Researcher: This site on the bacterial ribosomal protein uS17 mixes greasy side chains with acids, bases and exposed backbone. How can an antibody Fv cover the greasy parts while giving the polar groups partners in place of water?

The target is MTTTSENKLTRKTLGTVTSDKMQKSATVLVERKIKHPVYGKYIKKSNKIHVHDELNVCQVGDTVLIEECAPISKTKSWKLSKVISDNSKGQEQ

The starting Fv is VH: EVQLQQSGPELVKPGASVKMSCKASGYELAGYRMHWNKQSHGKSLEWIGYIFQLYDLIGYNHKFKGKATLTVDKSSSTAYMDVRTLTSEDSAVYYCGRQYKRVLEYWGQGTTLTVSS VL: DVLMTQTPLSLPVSLGDQASISCRSSQTLQDSNGENFLEWYLQKPGQSPKLLIYKGSNRASGVPDRFSGSGSGTDFTLKISRVEAEDLGVYYCFQNFHKPLTFGGGTKLEIK

Here is the predicted structure of the unmutated complex.
């Protein structure tokens, strides 16, 4: 069953935690593919997003799902939705 | 204060299974990764795996996949490890440990498992 | 798997000596921000391991300043400036960067 909150769709994306040093915050690297405006080929772009981590559960290397939320601060309008895996590199089989 | 209290020593026969416990106090168990490590007598430590209950994440060292099973009962703040099909090679001291921000700081006192016929 | 090689395997000392223990990893333990995910532990006879150093060079709470960690990437060193009786035991390095997580083989610090 999907959520019944049909009047609001929150934007969610995957990323990798690159910093976990601050209380209740993490920096998450999000990669996207965009079409080059001149050559038409797809290229990778990446952004670092400041993410609210209320429970202090993010750690460097985690793959996380983040979602947009009402601004928590001037620089944070994303929050942690879910930790997907720990360590994006060398993941155990 | 953070404390990890492990269950007492076990003496079991080959072929049996054992379930050992690690009771956490002083913090919310489900919100931290709990690791398990094995130390055979006179040898170094081997990482078994971890469990992160909040997001239903479990990771196993490939060497222990199918051998060890990690669970958490959050109502009793207790982590468990079930080790199956025991042989003498499973005789060791087993430690639980709490990780925070990729640092494995707090360890239990260890559970000694002896597998003997 | 990342191999963690400690040298020496045994380090006999007199009390008050300086001691130096090496740990070398088969892969870098340094992330893109320059942090090193290498820990040092001391295990005294009959006890669980105790954290001494985390992230290569940071002393854990309550650890005397005679312990220092250094190094980066693949090469790490633990130094004890003046060995005391309570420092005797087996020292382990541990990497928390690549799965599976792995320990070094240990270095026994013992009286000459």
């Amino acid at each position: 069953m999907t959520t019944t909150s049909e009047n609001k769709l929150t934007r969610k994306t995957l990323g990798t935690v690159t910093s976990d040093k601050m209380q209740k915050s993490a920096t998450v690297l999000v990669e996207r593919k965009i079409k080059h405006p001149v050559y038409g080929k797809y290229i990778k772009k990446s952004n670092k997003i400041h993410v609210h981590d209320e429970l202090n559960v993010c750690q460097v290397g985690d793959t996380v799902l983040i979602e947009e939320c009402a601004p928590i601060s001037k620089t944070k309008s994303w929050k942690l939705s879910k930790v997907i895996s720990d360590n994006s590199k060398g993941q155990e089989q | 204060e953070v404390q990890l209290q492990q269950s007492g020593p076990e003496l079991v026969k080959p072929g049996a299974s054992v379930k050992m416990s690690c009771k956490a106090s002083g913090y919310e168990l489900a919100g931290y990764r709990m690791h398990w490590n094995k130390q055979s007598h006179g040898k170094s430590l081997e990482w078994i795996g971890y469990i992160f209950q909040l997001y239903d994440l479990i990771g196993y060292n490939h060497k222990f996949k199918g051998k060890a099973t990690l669970t958490v009962d959050k109502s009793s703040s207790t982590a468990y490890m079930d080790v199956r099909t025991l042989t003498s090679e499973d005789s060791a001291v087993y430690y639980c440990g709490r990780q925070y921000k990729r640092v494995l700081e707090y360890w239990g006192q260890g559970t000694t498992l002896t597998v003997s016929s | 798997d990342v191999l963690m090689t400690q040298t020496p395997l045994s380090l006999p000392v007199s009390l008050g000596d300086q001691a130096s223990i090496s740990c070398r990893s088969s892969q870098t333990l340094q992330d893109s921000n320059g942090e090193n995910f290498l820990e040092w532990y001391l295990q005294k006879p009959g006890q669980s391991p105790k954290l001494l150093i985390y992230k290569g060079s940071n002393r854990a709470s309550g650890v005397p300043d005679r312990f220092s960690g250094s190094g980066s990437g693949t090469d790490f060193t633990l130094k004890i400036s003046r060995v005391e009786a309570e420092d005797l035991g087996v020292y382990y390095c541990f990497q928390n960067f690549h799965k599976p997580l792995t320990f070094g083989g240990g270095t026994k610090l013992e009286i000459k």

Modeller: All structures here are computed, and every binding effect is a prediction drawn from them, with nothing measured. H: and L: mark the binder's heavy and light chains, target residues have no prefix, and numbering is sequential along each chain. Each design is compared with the template, the best one so far.

Researcher: If I introduce H:L57F, does predicted binding go down?

Modeller: Yes, it drops. In CDR-H2, H:L57 lies against V83, I84 and S85. The variant's pose is uncertain, but a rigid ring may be too bulky for that strand.

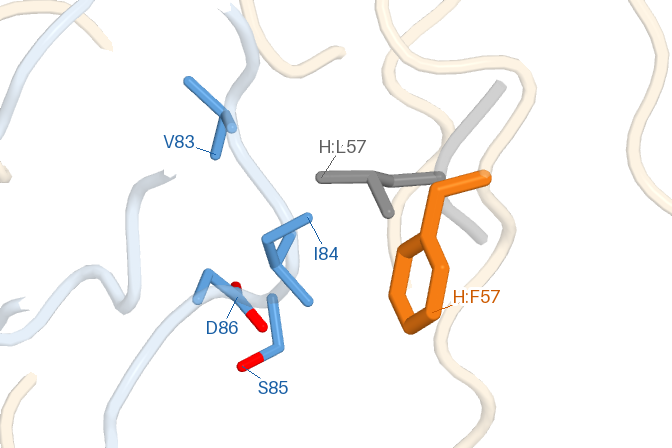
H:L57F laid onto the template's pose beside V83, I84, S85 and D86, with the old side chain gray, the new one orange and target residues blue. Throughout, dashed lines are the polar contacts of just the one model drawn; the description keeps to bonds found in a majority of the models.

Researcher: True or false: L:K99R is predicted to favor binding.

Modeller: False; it comes out about level. The CDR-L3 lysine forms a salt bridge with D86, which arginine only grazes. Meanwhile H:K101 gains contact with N56, perhaps compensating.

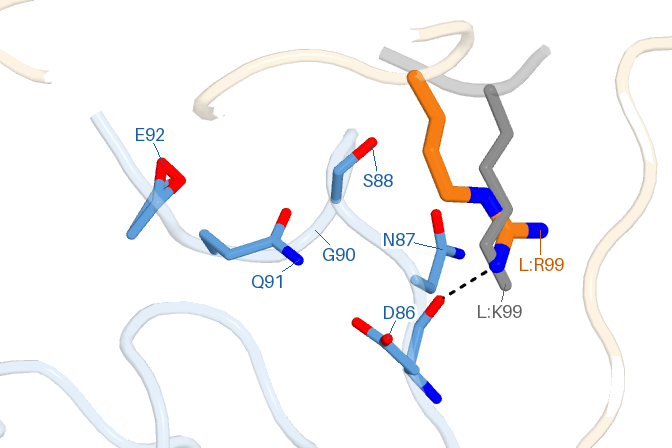
L:K99R near D86, N87, S88 and Q91.

Researcher: Does H:K101H retain less predicted affinity than the template?

Modeller: Yes, far less. From CDR-H3, H:K101 rests against D20 and hydrogen-bonds to the C58 backbone. No reliable pose emerges for histidine, which probably lacks the necessary reach and charge.

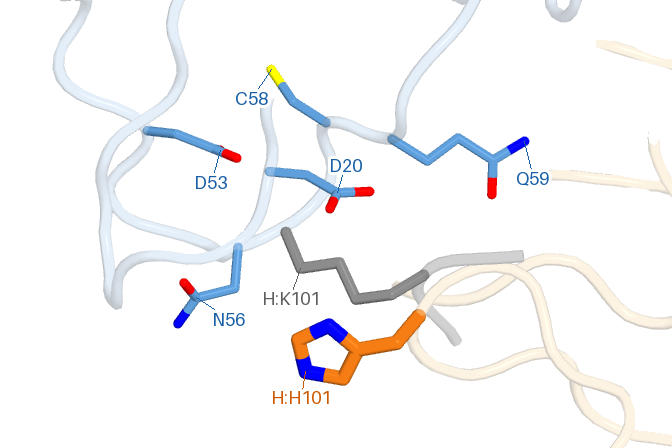
H:K101H laid onto the template's pose near D20, D53, N56 and C58.

Researcher: Say whether combining H:Y100S, L:N33Y and L:K99N hurts or helps predicted binding.

Modeller: It hurts badly. In the template, H:Y100 touches N56, L:N33 hydrogen-bonds to the T18 backbone, and L:K99 pairs with D86. The variant cannot be placed reliably, and no single edit can be blamed.

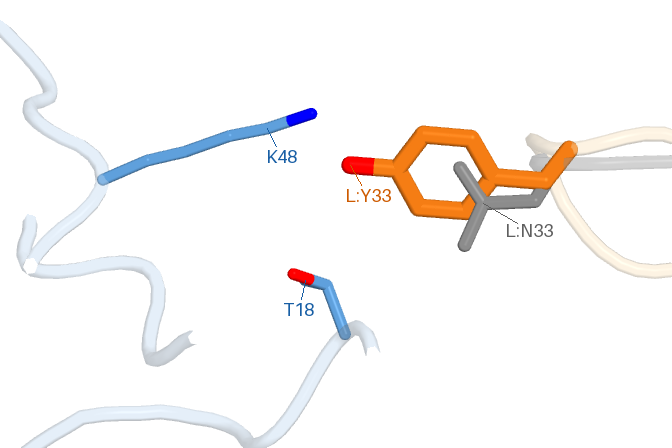
L:N33Y laid onto the template's pose near T18 and K48.

Researcher: Would H:L54V be expected to lose grip?

Modeller: Yes, its modelled grip loosens sharply. H:L54 only brushes L55 and V57, and the variant's pose is uncertain. Such faint contacts don't explain the loss; valine's branching near the backbone might disturb CDR-H2.

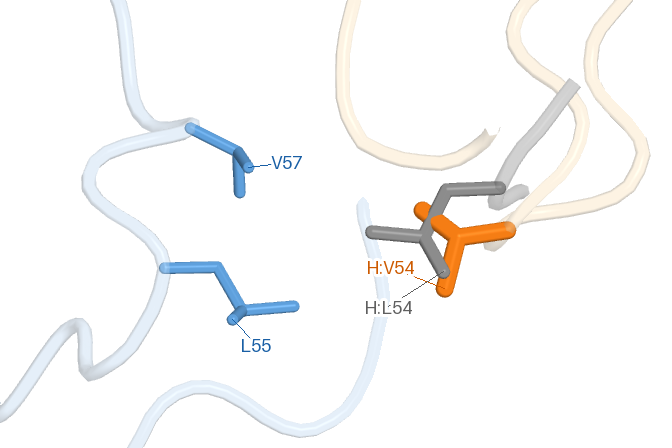
H:L54V beside L55 and V57.

Researcher: If I introduce H:L57P, does predicted binding fall?

Modeller: Yes, steeply. Leucine lines the strand from V83 to S85, whereas the proline variant has no dependable pose. Proline restricts the backbone and removes its amide hydrogen, possibly distorting the loop.

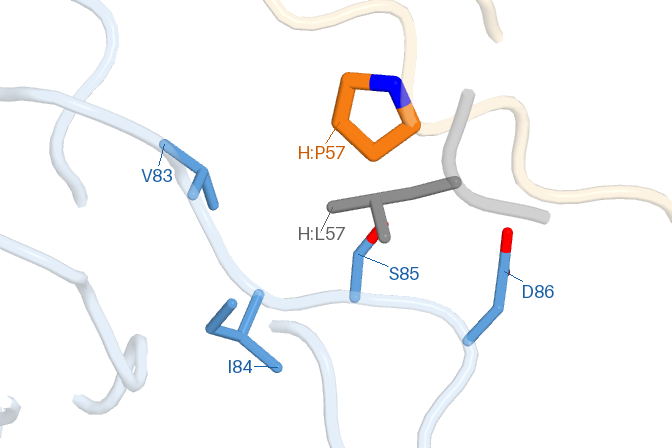
H:L57P beside V83, I84, S85 and D86.

Researcher: True or false: H:Y55G would favor binding in the model.

Modeller: False; it is predicted to disfavor it. The tyrosine covers K82 and V83, while glycine makes no lasting contact, and H:L57 loses I84 too. H:R102 gains a salt bridge to D86 and L:K99 reaches Q91, apparently too little to replace the ring.

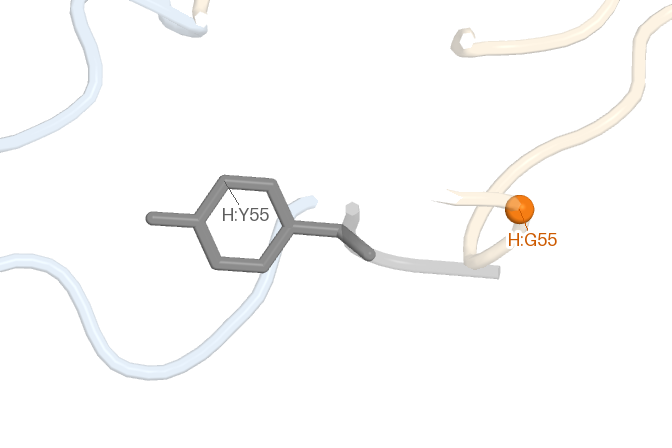
H:Y55G, with the old binder laid onto the new pose and no target residue close enough to draw.

Researcher: Does a design with H:Y50L, H:Y55G and H:R102Y retain less predicted affinity?

Modeller: Yes, it retains less. H:Y50 hydrogen-bonds to D86, H:Y55 covers K82 and V83, and H:R102 hydrogen-bonds with Q59 and the V60 backbone. The new pose is unresolved. H:Y55G is already unfavorable alone, so the other edits' effects remain unclear.

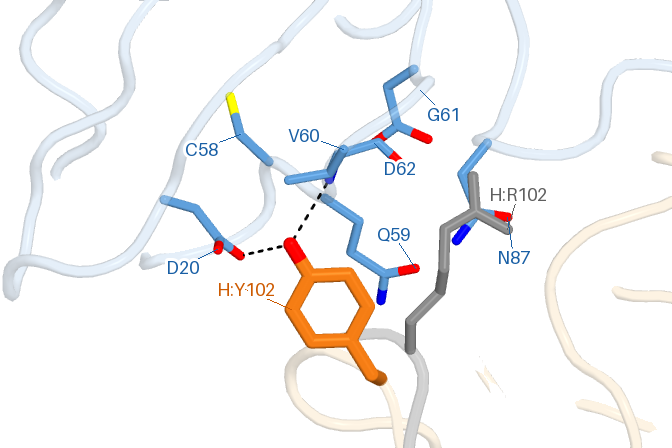
H:R102Y near Q59, V60, D62 and N87.

Researcher: Say whether H:G31L hurts or helps predicted binding.

Modeller: It helps, and this design becomes the template. In CDR-H1, glycine skims V57, and leucine skims L55 as well. Elsewhere H:K101 gains a hydrogen bond to the N56 backbone and H:R102 a salt bridge to D86, while H:Y50 loses its hydrogen bond to D86. The benefit may be largely indirect.

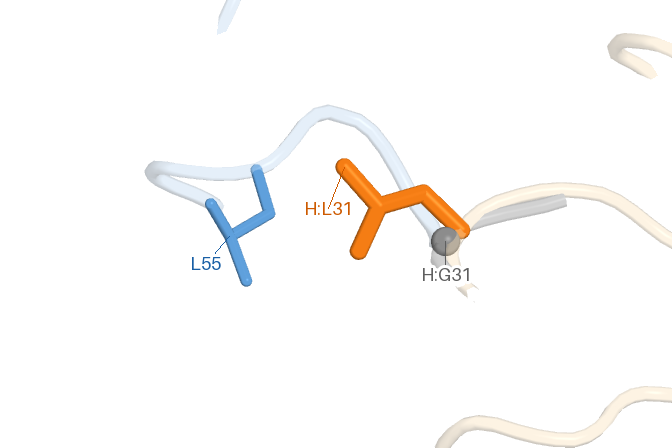
H:G31L beside L55.

Researcher: With H:Y55Q, H:Y100W and L:F37W together, would the modelled grip loosen?

Modeller: Yes, greatly. The template has H:Y55 over K82 and V83, H:Y100 faintly touching Q23 and N56, and L:F37 against V60. Without a trustworthy new pose, losing one ring can't be separated from enlarging the others.

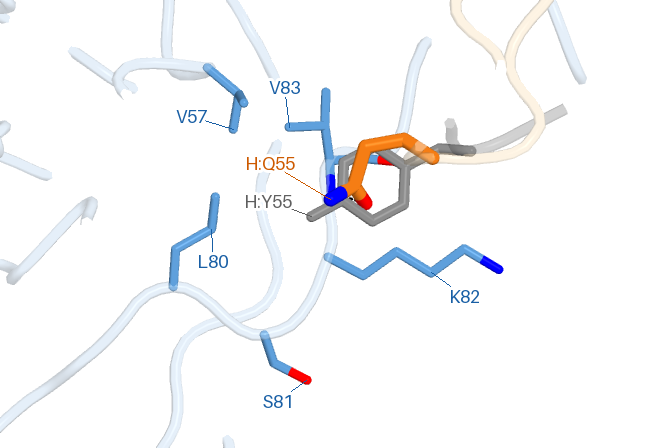
H:Y55Q near V57, S81, K82 and V83.

Researcher: If I introduce L:D31S, does predicted binding go down?

Modeller: No, it goes up, and the edit joins the template. Both aspartate and serine make only glancing contact with V60. L:E35 actually loses its salt bridge to K21 and sits near the like-charged D20, so the contacts don't explain the gain. Shedding negative charge from CDR-L1 may help.

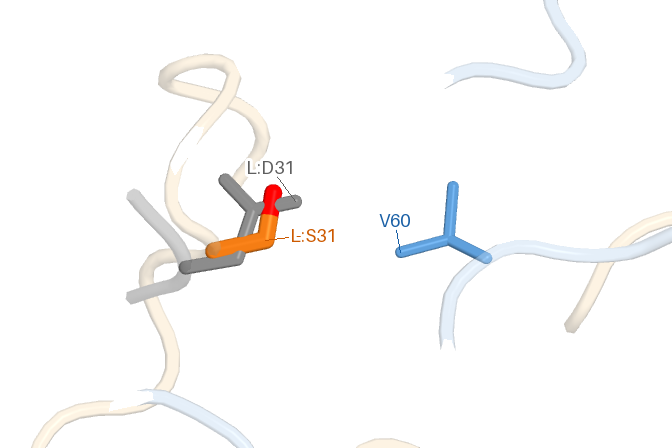
L:D31S beside V60.

Researcher: True or false: H:Y50W is predicted to favor binding.

Modeller: False; it makes little difference. The CDR-H2 tyrosine leans on D86, and tryptophan keeps that contact while adding a hydrogen bond. That bond may merely replace one to water.

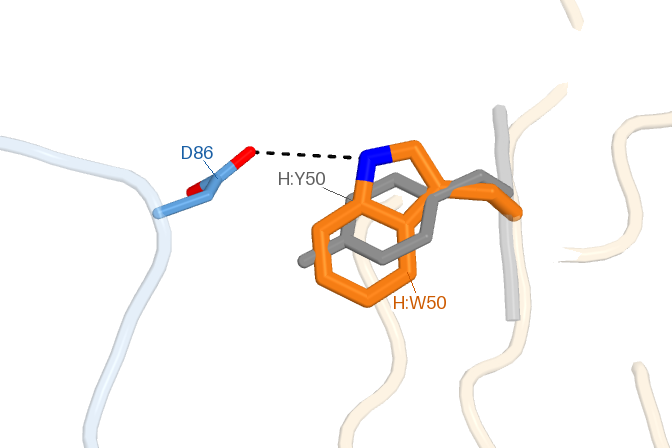
H:Y50W beside D86.

Researcher: Does H:L57V retain less predicted affinity?

Modeller: No, about the same. Valine keeps V83 but gives up I84 and S85. Given the phenylalanine and proline results, a modest aliphatic side chain on an undistorted loop seems sufficient.

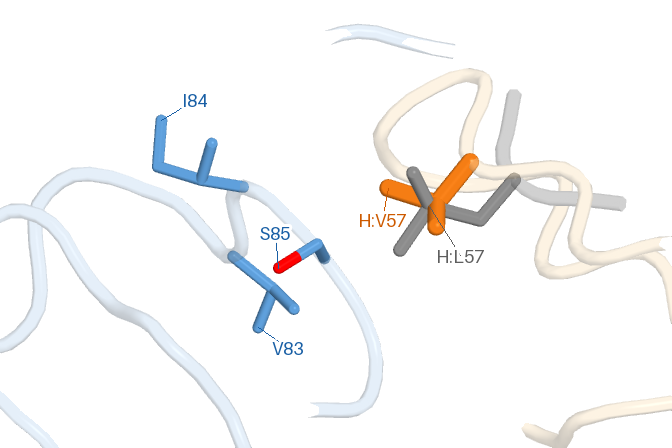
H:L57V beside V83, I84 and S85.

Researcher: Say whether H:Y50R hurts or helps predicted binding.

Modeller: Neither. Arginine keeps tyrosine's contact with D86 and adds a salt bridge and a hydrogen bond to its backbone, while L:N33 settles against T18. The cost of pulling charges from water may cancel the gain.

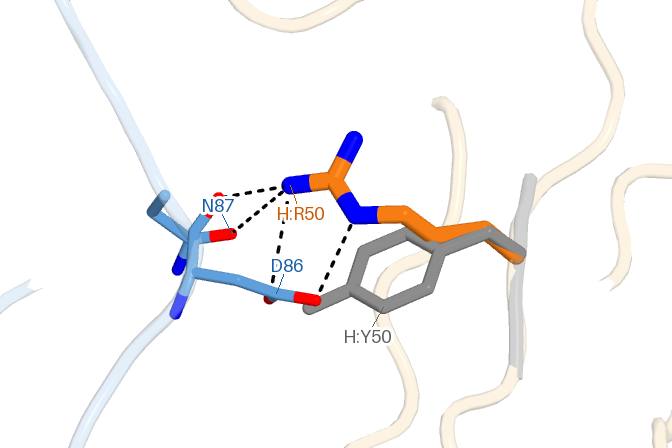
H:Y50R near D86 and N87.

Researcher: Would H:R33K be expected to lose grip?

Modeller: Yes, the predicted loss is large. In CDR-H1, arginine lies against Q59 and forms a salt bridge with D62; lysine only hydrogen-bonds to Q59. H:K101 also loses its hold on D20, N56 and C58. Charge alone seems insufficient without arginine's reach and broad tip.

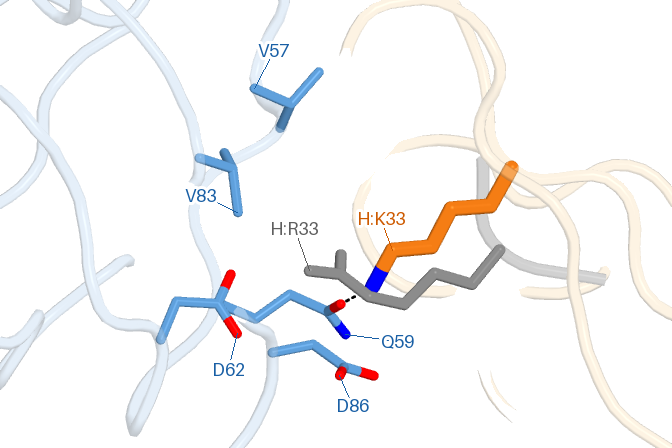
H:R33K near V57, Q59, D62 and D86.

Researcher: If I introduce H:K101M, does predicted binding drop?

Modeller: Yes, it drops. By now the lysine touches D20 and N56, pairs with D53, and hydrogen-bonds to the N56 and C58 backbone. Methionine just rests against Q23 and N56. The pose shifts, bringing H:L31 and H:Y32 onto L55 but pulling H:R102 off Q59 and V60. As with histidine, the missing amine is a likely cause.

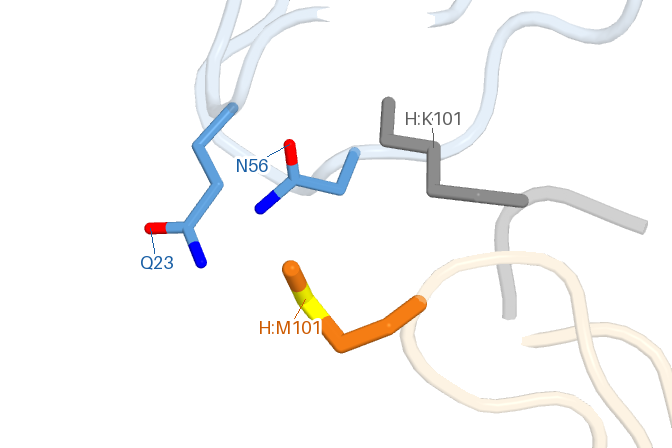
H:K101M near Q23 and N56, with the old binder laid onto the new pose.

Researcher: True or false: H:Y50R, H:L57V and H:Q99N together are predicted to favor binding.

Modeller: True, and this becomes the template. H:R50 again adds a salt bridge and a backbone hydrogen bond at D86. H:V57 touches V83, S85 and D86, giving up leucine's I84. H:N99 loses glutamine's hydrogen bond to Q59, and H:K101 loses its bond to the N56 backbone. The first two edits are neutral separately and H:Q99N never appears alone, so credit belongs to the combination.

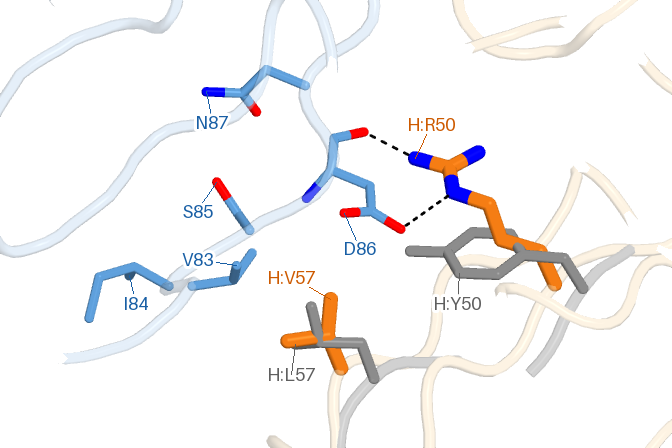
H:L57V and H:Y50R near V83, I84, S85, D86 and N87.

Researcher: Which design is best overall?

Modeller: That last one, carrying H:G31L, H:Y50R, H:L57V, H:Q99N and L:D31S. It is predicted to bind far better than the start, and its interface is modelled with confidence.

Its sequence is VH: EVQLQQSGPELVKPGASVKMSCKASGYELALYRMHWNKQSHGKSLEWIGRIFQLYDVIGYNHKFKGKATLTVDKSSSTAYMDVRTLTSEDSAVYYCGRNYKRVLEYWGQGTTLTVSS VL: DVLMTQTPLSLPVSLGDQASISCRSSQTLQSSNGENFLEWYLQKPGQSPKLLIYKGSNRASGVPDRFSGSGSGTDFTLKISRVEAEDLGVYYCFQNFHKPLTFGGGTKLEIK

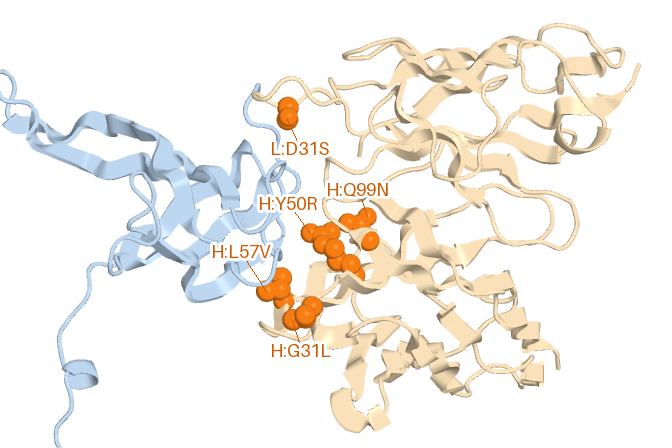
The whole final complex, with the target pale blue, the binder pale orange and side chains that differ from the start as orange spheres.

Researcher: What does this target want from a binder?

Modeller: The predictions favor long, basic side chains at its acids and exposed backbone: H:R33 at D62, D86 and Q59, and H:K101 at D20. H:R102 also engages Q59 and the V60 and N87 backbone, though it is never varied alone. At H:50, facing D86, tyrosine, tryptophan and arginine fare similarly.

Around V83, they favor a ring at H:55 and leucine or valine at H:57. H:F52 covers V57 and V83, and L:F37 covers V60. At the rim, they prefer leucine to glycine at H:31 and serine to aspartate at L:31.

They argue against lysine at H:33, histidine or methionine at H:101, valine at H:54, glycine at H:55, and phenylalanine or proline at H:57. An extra hydrogen bond or salt bridge does not by itself ensure a predicted gain.